The target was a polymerase nucleotidyl transferase domain-containing protein from Clostridia.

Target sequence (residues unprefixed): MNVNEVIEKAAALCRKYSAKEIILFGSRAKGTETERSDIDIAVSGVQDFGQLEEEIDALPTLYTVDLVNIDTCGNQLLKEDIEKYGRKI

Starting antibody Fv (heavy chain H:, light chain L:, each numbered sequentially): VH: QVQLQQSGPRLVRPSQTLSLTCAISGDSVSKRLVAWSWIRQSPSRGLEWLGRTIYLSSWDNEYAVSVKSRITVNPDTSRNQFTLQLNSVTPEDTALYYCARIRLVKPKEGGHYWGQGTLVTVSS VL: QSALTQPASVSGSPGQSITISCTGTSSDIGGFDDVTWYQQHPDKAPKVLLYYVSVRPSGVSSRFSGSKSGNTASLTISGLQAEDQADYHCSSDADSGTYVFGGGTKLTVL

In silico complex, binder last:
């Protein structure tokens, strides 16, 4: 799978788990990514985040997909980065 | 596999600066969403988080209030390592010091990565 | 004094279940789901047993489980075994972007 296919499948899984918002952040949202950069996705409103994480981790890809639950994330620096540079997908 | 290798002196005299280095293999110190952290452990205080450096949009540092006036944590991108400097040490700074890789997001395999530990004694 | 409160020691017999508590405030345990539990054997670095309150990393026995209610997180070890004898630490993200640890619990298997 290419990177866009991985992002699309990850987003589809997030919707399967009722995500209210799905936000691409990090280098790929800022346009500073390399081909091997992580895929950073933040979600809100997800029921059963643990199961969503398991399905994301099972995607047949060499890309690292980092998933953040905005509803339970207390890290203020990370929240600010998502808010400043995040792109809804 | 990510590995953290610590180095630095094991004996430091009171009032001097404690300097430790944590070399990283299997990852980059510039990896986003990683808190490159220093933690110490003593019988009287247990595990104590000292501080970290992190790259998000720029380098950001945060330190424990108890040491904030004396501590610096710096990344070194050219050597792929990060350092601890703790100024004006006293015997109360005697502890087992760990560096650690703590992700801001879910660990993928086996959890966080810690260095081997360095026992630092502050004594005359 | 540790930011999070754990019992100093807990003991149990082989085959029993035991629970270790980790109590904080609304500014750490109560406000964040990033509670992590560590196991530490003598002369070794801490190893993650659970993160996000209850999630087991790959390779960690299903005998370890976790939960949280209000400002208290709990680690439960079922089917206690001799190799479970170790120190156990909890940690949490905290307000202000800091990270806090409990005082540690020594588990003795009798």
């Amino acid at each position: 799978m290419n990177v866009n296919e991985v992002i699309e499948k990850a987003a589809a899984l997030c919707r399967k788990y009722s995500a209210k918002e799905i936000i691409l952040f990090g280098s790929r949202a800022k346009g500073t990514e390399t081909e091997r950069s992580d895929i950073d996705i933040a979600v809100s409103g997800v029921q059963d985040f643990g199961q969503l994480e398991e399905e994301i981790d099972a995607l047949p890809t060499l890309y690292t997909v980092d998933l953040v639950n905005i509803d339970t994330c207390g890290n203020q620096l990370l929240k600010e980065d998502i808010e400043k540079y995040g792109r809804k997908i | 596999q990510v590995q953290l290798q610590q180095s630095g002196p094991r004996l430091v005299r009171p009032s001097q600066t404690l300097s430790l280095t944590c070399a990283i293999s299997g990852d980059s110190v510039s990896k986003r969403l990683v808190a490159w952290s220093w933690i110490r452990q003593s019988p009287s205080r247990g595990l104590e988080w000292l501080g970290r450096t992190i790259y998000l949009s720029s380098w950001d540092n945060e330190y424990a209030v108890s040491v904030k006036s004396r501590i610096t944590v710096n990344p070194d991108t050219s050597r792929n390592q990060f350092t601890l400097q703790l100024n004006s040490v006293t015997p109360e700074d005697t502890a087992l010091y760990y560096c650690a890789r703590i992700r801001l997001v879910k660990p993928k395999e086996g959890g966080h990565y810690w260095g081997q530990g360095t026992l630092v004694t502050v004594s005359s | 004094q540790s930011a999070l409160t754990q019992p100093a020691s807990v003991s149990g017999s082989p085959g029993q279940s035991i629970t270790i508590s980790c109590t904080g405030t609304s500014s750490d345990i109560g406000g964040f789901d990033d509670v992590t539990w560590y196991q530490q054997h003598p002369d070794k670095a801490p190893k993650v047993l659970l993160y996000y309150v209850s999630v087991r990393p790959s390779g960690v026995s299903s005998r370890f489980s976790g939960s949280k209610s209000g400002n208290t997180a709990s680690l439960t070890i079922s089917g206690l075994q001799a190799e479970d004898q170790a120190d156990y630490h909890c940690s949490s993200d905290a307000d202000s972007g800091t990270y806090v640890f409990g005082g540690g619990t020594k588990l003795t298997v009798l």

All structures and binding outcomes here were predicted by computation, and none was measured.

The first mutant combined H:R103K and H:L104F in CDR-H3. H:R103 had formed a salt bridge with D66, and H:L104 had rested against N75 and L78. According to the structural model, the pair decreased binding to the target. The mutant could not be placed reliably, so its contacts were unknown. A shorter cation may have reached D66 less well, or a rigid ring may have fitted poorly in the leucine's space.

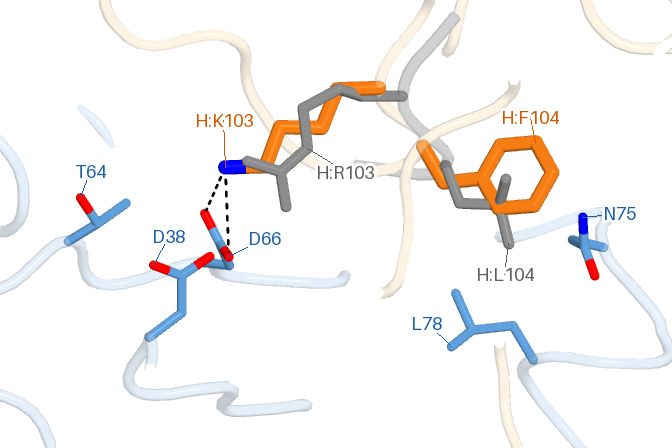
H:R103K and H:L104F near D66, N75 and L78, with old side chains in gray, new ones in orange and target residues in blue. The close-ups each come from a single predicted structure, whose polar contacts are dashed; a bond that most other predictions lack is treated as absent in the text.

H:K31R in CDR-H1 and H:L56R in CDR-H2 came next. H:K31 had paired with D38, while H:L56 had lain against L77 and L78. Following these changes, the antibody was predicted to bind more weakly. No dependable bound structure emerged. Putting a charge against two leucines seemed the likelier cost, although neither change was tested alone.

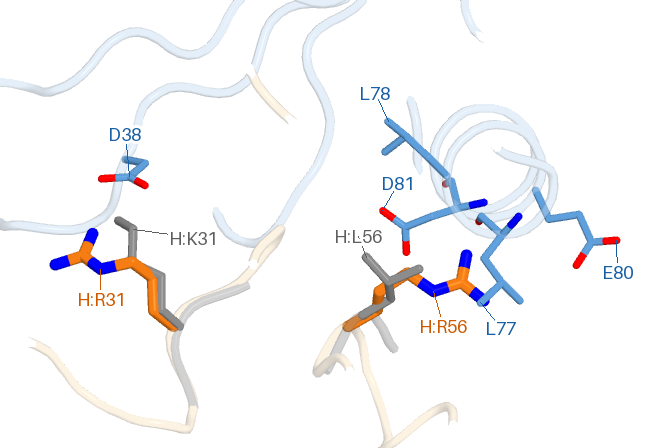
H:K31R and H:L56R overlaid on the parent's pose, with D38, L77, L78 and D81.

H:R103K was then made by itself, altering only the partner of D66. This mutant's affinity was estimated to be lower than that of the parent sequence, still the starting design. Its placement was again uncertain. Keeping the positive charge was evidently not enough, perhaps because arginine reaches farther than lysine and its flat guanidinium group can engage both oxygens of a carboxylate.

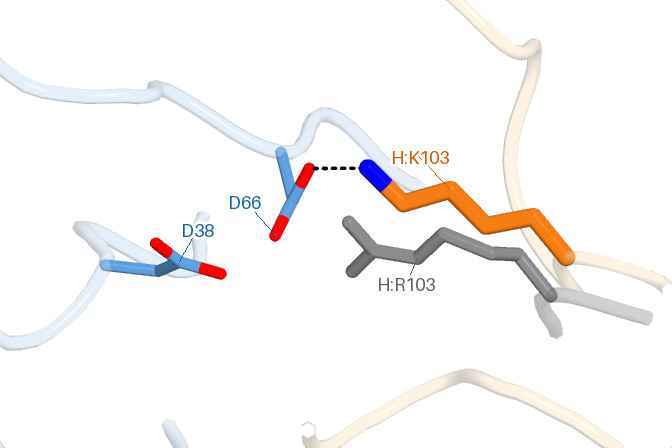
H:R103K with D38 and D66.

H:S58R replaced a CDR-H2 serine that had no persistent contact with the target. Compared with the parent sequence, it was predicted to enhance affinity greatly, and it was carried forward. The arginine found no lasting partner either, but contacts appeared elsewhere: H:E62 met L77, L:D93 met G74, and the backbones of L:D33 and T72 formed a hydrogen bond. The benefit may have been indirect, through a shift in how the antibody sat, since nothing at the changed position explained it.

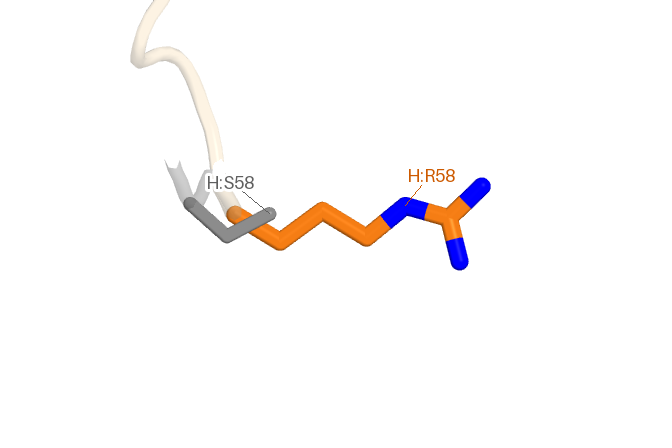
H:S58R, with no target residue near enough to be drawn.

On this background, H:L104S was paired with L:D33Y in CDR-L1. H:L104 had touched N75, and L:D33 had lain against T72, hydrogen bonding to it through backbone and side chain. The mutant was expected to show far weaker binding than the parent sequence. It had no well-defined position on the target. Serine probably gave up useful nonpolar surface, and tyrosine may have been too bulky beside T72, but their shares could not be separated.

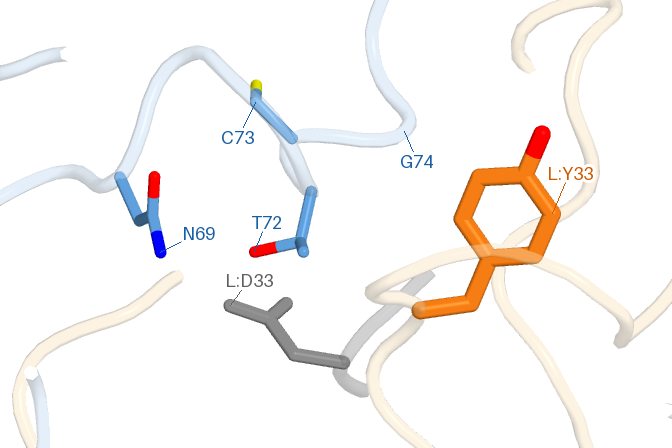
L:D33Y overlaid on the parent's pose, with N69, T72, C73 and G74.

H:L33S in CDR-H1 and H:S57G in CDR-H2 both made a residue smaller. H:L33 had sat against F25 and L78, while H:S57 had hydrogen bonded to K30 and D81 and leaned on K30 and Y85. When both changes were made, computed binding went down sharply. The modelled complex was too uncertain to interpret. Lost hydrophobic contact, the missing H:S57 hydroxyl and a more flexible loop were all plausible causes.

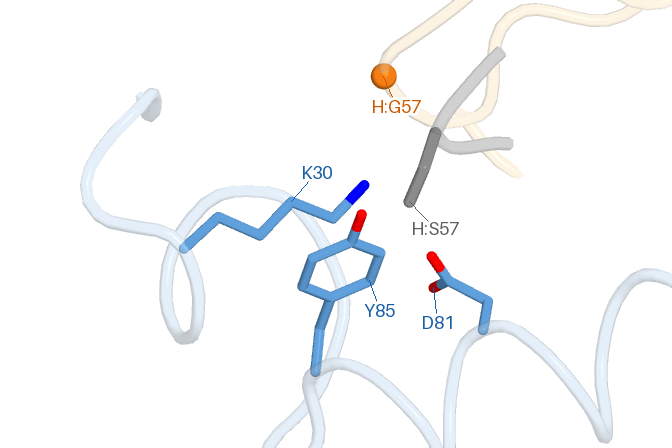
H:S57G with K30, D81 and Y85.

H:L104Q and the CDR-L1 change L:F32N put amides in place of hydrophobic side chains. The leucine had contacted N75, and the phenylalanine had covered C73 and G74. According to the model, the pair greatly decreased binding. No trustworthy arrangement was obtained. Glycine leaves its backbone exposed for a flat ring to lie on, so asparagine may have been a poor substitute over G74, though the glutamine could also have contributed.

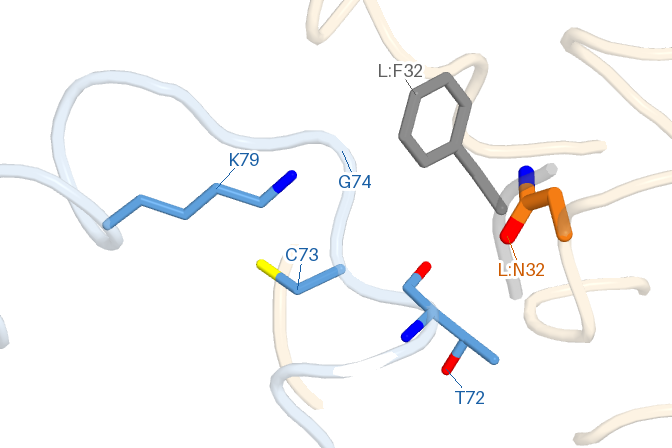
L:F32N with T72, C73, G74 and K79.

The next mutant carried H:R32F in CDR-H1 and H:D60G in CDR-H2. H:R32 had touched G26 and formed salt bridges with D40 and D81, and H:D60 had rested on L77. Following these changes, the antibody was predicted to bind more strongly, and both entered the parent sequence. H:F32 lay against F25, G26 and D40, while H:G60 only grazed L77. H:S57 gained a backbone hydrogen bond with D81 and H:E62 a hydrogen bond to N75, although the H:K31 bridge to D38 was lost. Aromatic contact with F25 may have outweighed the salt bridges, or removing a carboxylate beside L77 may have helped.

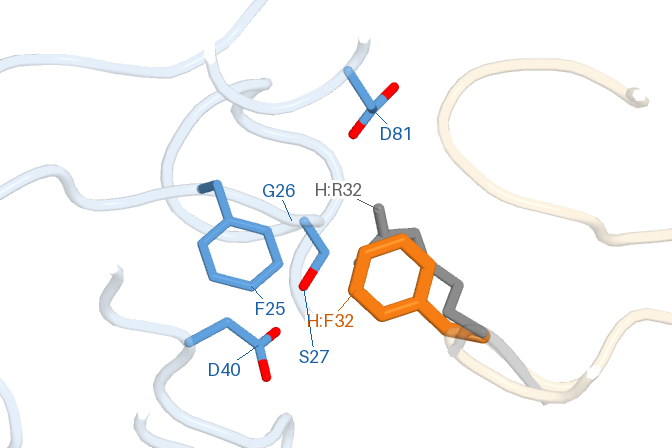
H:R32F with F25, G26, D40 and D81.

L:D33T was tried alone, replacing the aspartate that hydrogen bonded to T72. Its affinity was estimated to be lower than that of the parent sequence. Threonine scarcely reached T72, and the hydrogen bonds were gone. H:K31 regained D38, but H:K108 lost its salt bridge with D57, H:K106 its packing against E53, and L:D93 its contact with G74. The aspartate appeared to help hold the wider interface in register.

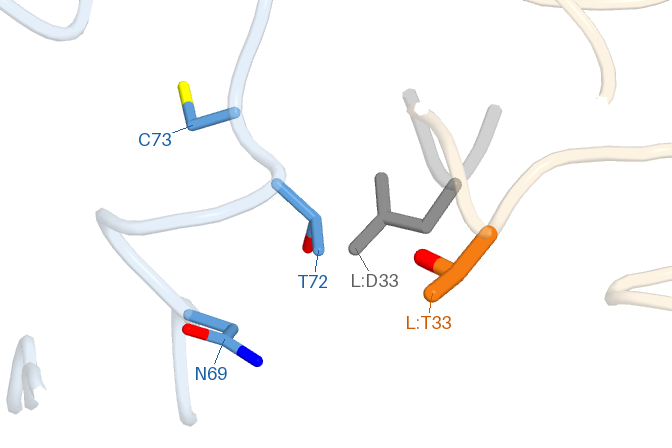
L:D33T with N69, T72 and C73.

H:S57Q and L:D33E each lengthened a polar side chain. H:S57 had hydrogen bonded to K30 and D81 and touched Y85, and L:D33 had held T72. Compared with the parent sequence, the pair was predicted to reduce affinity substantially. H:Q57 now lay against S27 and K30, and L:E33 still touched T72, but neither kept its hydrogen bonds. H:L56 gained a backbone hydrogen bond with K30, while H:K106 and L:D93 lost their packing against E53 and G74. Both sites probably needed a short side chain to position the polar group.

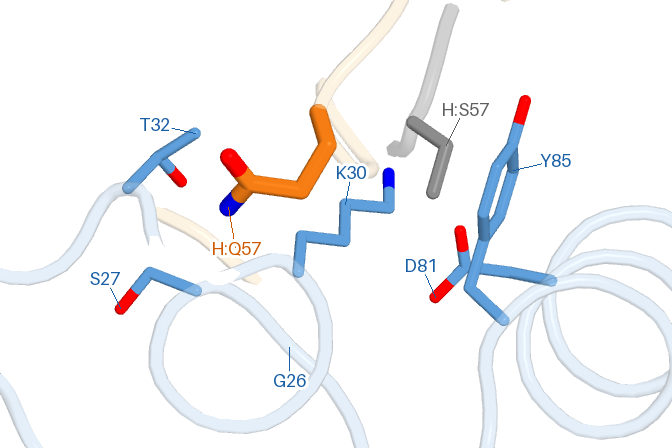
H:S57Q with S27, K30, D81 and Y85.

L:D33Q exchanged the same partner of T72 for a longer, neutral amide. This mutant was expected to show weaker binding than the parent sequence. Glutamine kept no regular contact with the target. H:L33 picked up F25, but H:K106 and L:D93 again lost their packing. Together with the threonine and glutamate mutants, this suggested that polarity alone was insufficient and that aspartate's particular geometry mattered.

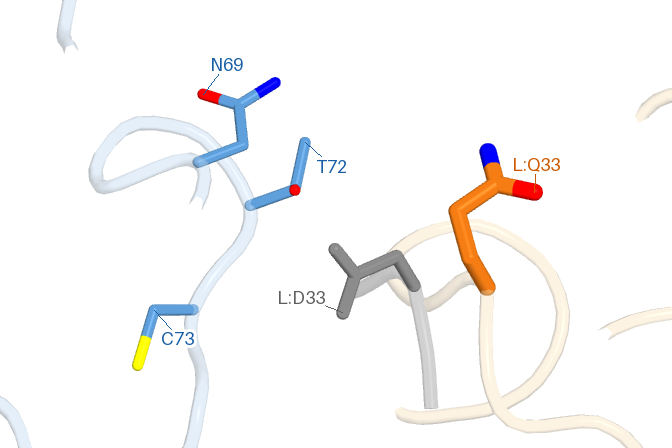
L:D33Q with N69, T72 and C73.

H:R52T in CDR-H2 was combined with L:A94L in CDR-L3. The old residues had only brushed N75 and G74, respectively. With both changes made, modelled binding went down. H:T52 had no consistent target contact, and L:L94 remained marginal at G74. H:L33 gained F25, and L:G97 formed a backbone hydrogen bond with G74, so the contacts did not account for the decline.

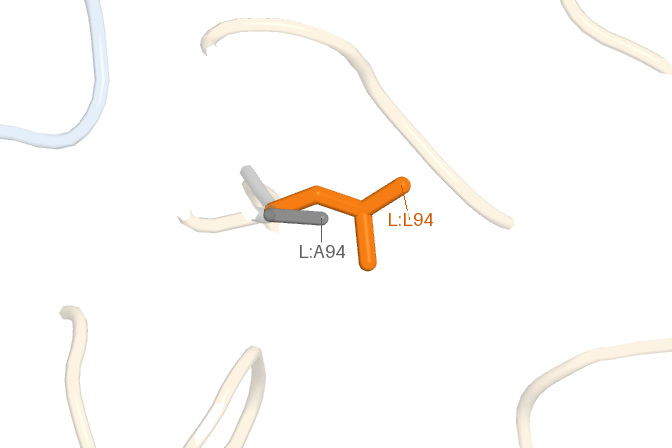
L:A94L, with no target residue near enough to be drawn.

H:L56F was made together with H:K106R in CDR-H3. H:L56 had nestled against L77, L78 and D81, and H:K106 had lain along E53 in a salt bridge. According to the structural model, the pair decreased binding by a wide margin. Both new residues kept the same partners, and H:L33 gained F25. However, H:S57 lost its backbone hydrogen bond with D81, L:D33 a hydrogen bond to T72, and L:D93 its contact with G74. One or both larger side chains may have nudged the surfaces out of alignment.

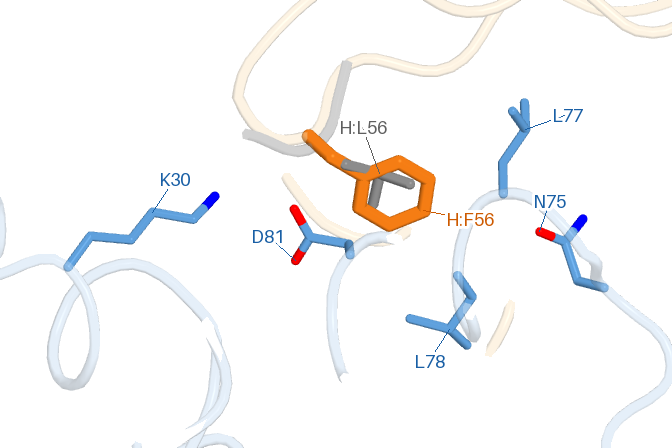
H:L56F with L77, L78 and D81.

H:L104F returned, this time with H:R52K. H:L104 had contacted N75 and L78, while H:R52 had just skimmed N75. Following these changes, the antibody was predicted to bind much more weakly. The new side chains had the same neighbours, but H:E62 lost its hydrogen bond to N75 and H:K106 its packing against E53. Both mutants containing H:F104 had fared poorly, which hinted that the ring was too large, although it was never tested alone.

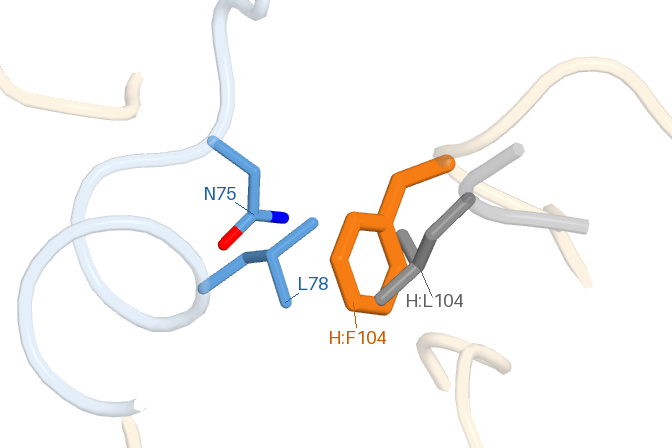
H:L104F with N75 and L78.

L:G31R and L:F32Y altered adjacent CDR-L1 residues. The glycine had made glancing contact with D71 and T72, and the phenylalanine had covered C73 and G74. The mutant's affinity was estimated to be close to that of the parent sequence, which was retained. L:R31 stayed peripheral, forming no salt bridge with D71, and L:Y32 covered the same residues as before. H:L33 added contact with F25, as did H:K108 with D57. Preserving the aromatic ring probably preserved what this patch needed.

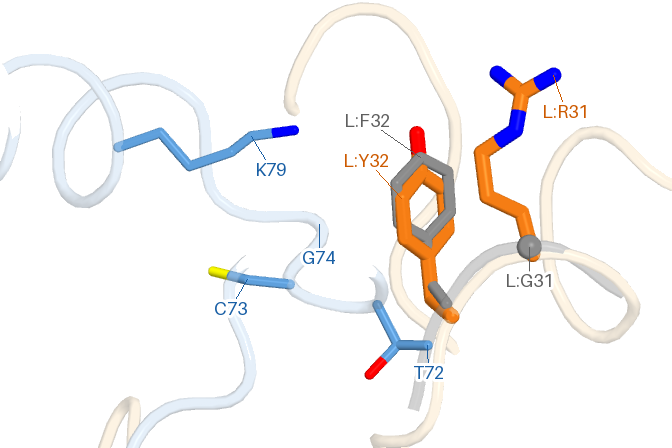
L:G31R and L:F32Y with T72, C73, G74 and K79.

H:F32W and H:S57Y placed larger, aromatic side chains in CDR-H1 and CDR-H2. H:F32 had lain against F25, G26 and D40, while H:S57 had hydrogen bonded to K30 and D81 and touched Y85. Compared with the parent sequence, the pair was predicted to reduce affinity sharply. H:W32 kept the same neighbours and added a hydrogen bond to D40. H:Y57 rested against K30, D81 and Y85 but made none of the serine's hydrogen bonds, and L:D93 lost G74. As in the glycine and glutamine mutants at H:57, losing those bonds was a plausible cause, although a cost from the tryptophan could not be excluded.

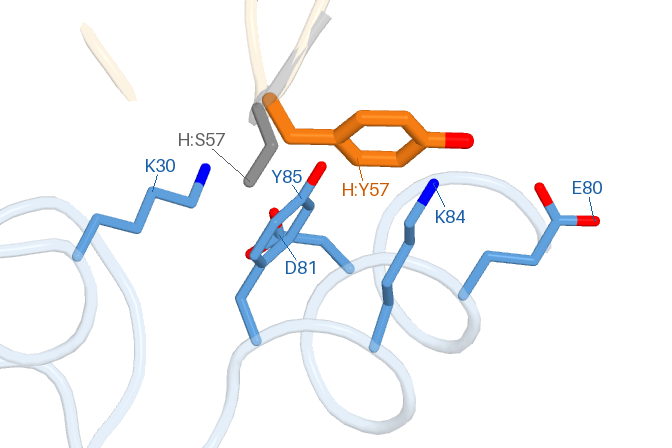
H:S57Y with K30, D81, K84 and Y85.

H:L104I was paired with L:D95G in CDR-L3. The leucine had rested against N75 and L78, whereas the aspartate had no stable target contact. This mutant was expected to show stronger binding than the parent sequence, and both changes were kept. H:I104 retained N75 and L78, L:G95 lightly touched G74, and L:D93 now lay against N75 and hydrogen bonded to it. H:E62 gave up its bond to N75, H:L33 lost L78, and H:V105 lost D66. Glycine may have let CDR-L3 settle closer, or isoleucine may have fitted better, and neither could be credited alone.

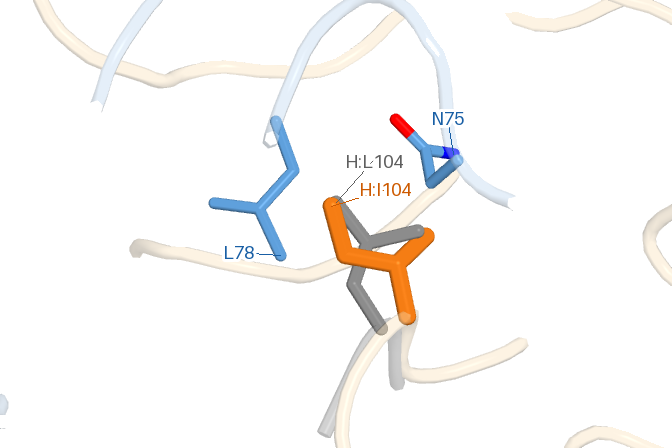
H:L104I with N75 and L78.

That mutant was the best design overall. It carried H:R32F, H:S58R, H:D60G, H:L104I and L:D95G, had a confidently modelled interface, and was predicted to bind far more strongly than the starting antibody.

Final sequence: VH: QVQLQQSGPRLVRPSQTLSLTCAISGDSVSKFLVAWSWIRQSPSRGLEWLGRTIYLSRWGNEYAVSVKSRITVNPDTSRNQFTLQLNSVTPEDTALYYCARIRIVKPKEGGHYWGQGTLVTVSS VL: QSALTQPASVSGSPGQSITISCTGTSSDIGGFDDVTWYQQHPDKAPKVLLYYVSVRPSGVSSRFSGSKSGNTASLTISGLQAEDQADYHCSSDAGSGTYVFGGGTKLTVL

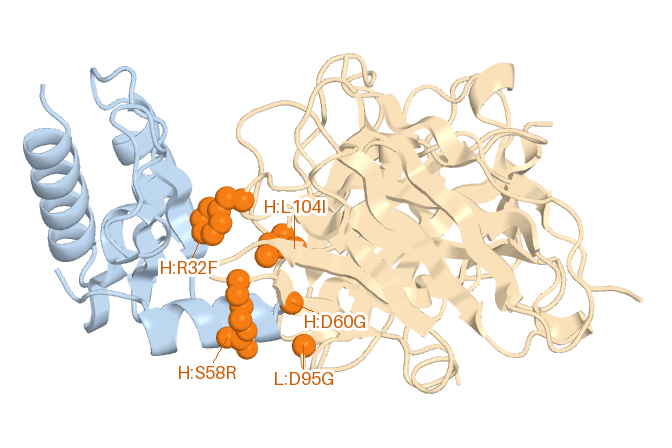
The whole final complex, with the target in pale blue, the antibody in pale orange and the side chains that differ from the start as orange spheres.

The predictions favored a binder with closely fitted nonpolar side chains: phenylalanine at H:32 against F25 and G26, leucine at H:56 against L77 and L78, a branched aliphatic residue at H:104 against N75 and L78, and phenylalanine or tyrosine at L:32 over C73 and G74. Short polar residues supplied hydrogen bonds, from H:S57 to D81, L:D33 to T72 and L:D93 to N75. CDR-H3 met the target's acidic residues with positive charges, pairing H:R103 with D66, H:K106 with E53 and H:K108 with D57. Arginine was also strongly favored at H:58, for reasons the contacts did not reveal, even though it ended up near the like charge of K84. Glycines at H:60 and L:95 each came as part of a favorable pair.

The clearest things to avoid, because single changes lowered predicted binding, were lysine at H:103 and threonine or glutamine at L:33. With the caution due to paired changes, the predictions also disfavored polar or aromatic residues at H:104, arginine or phenylalanine at H:56, small polar residues at H:33 or L:32, replacing H:R52, and either removing or enlarging the side chain of H:S57.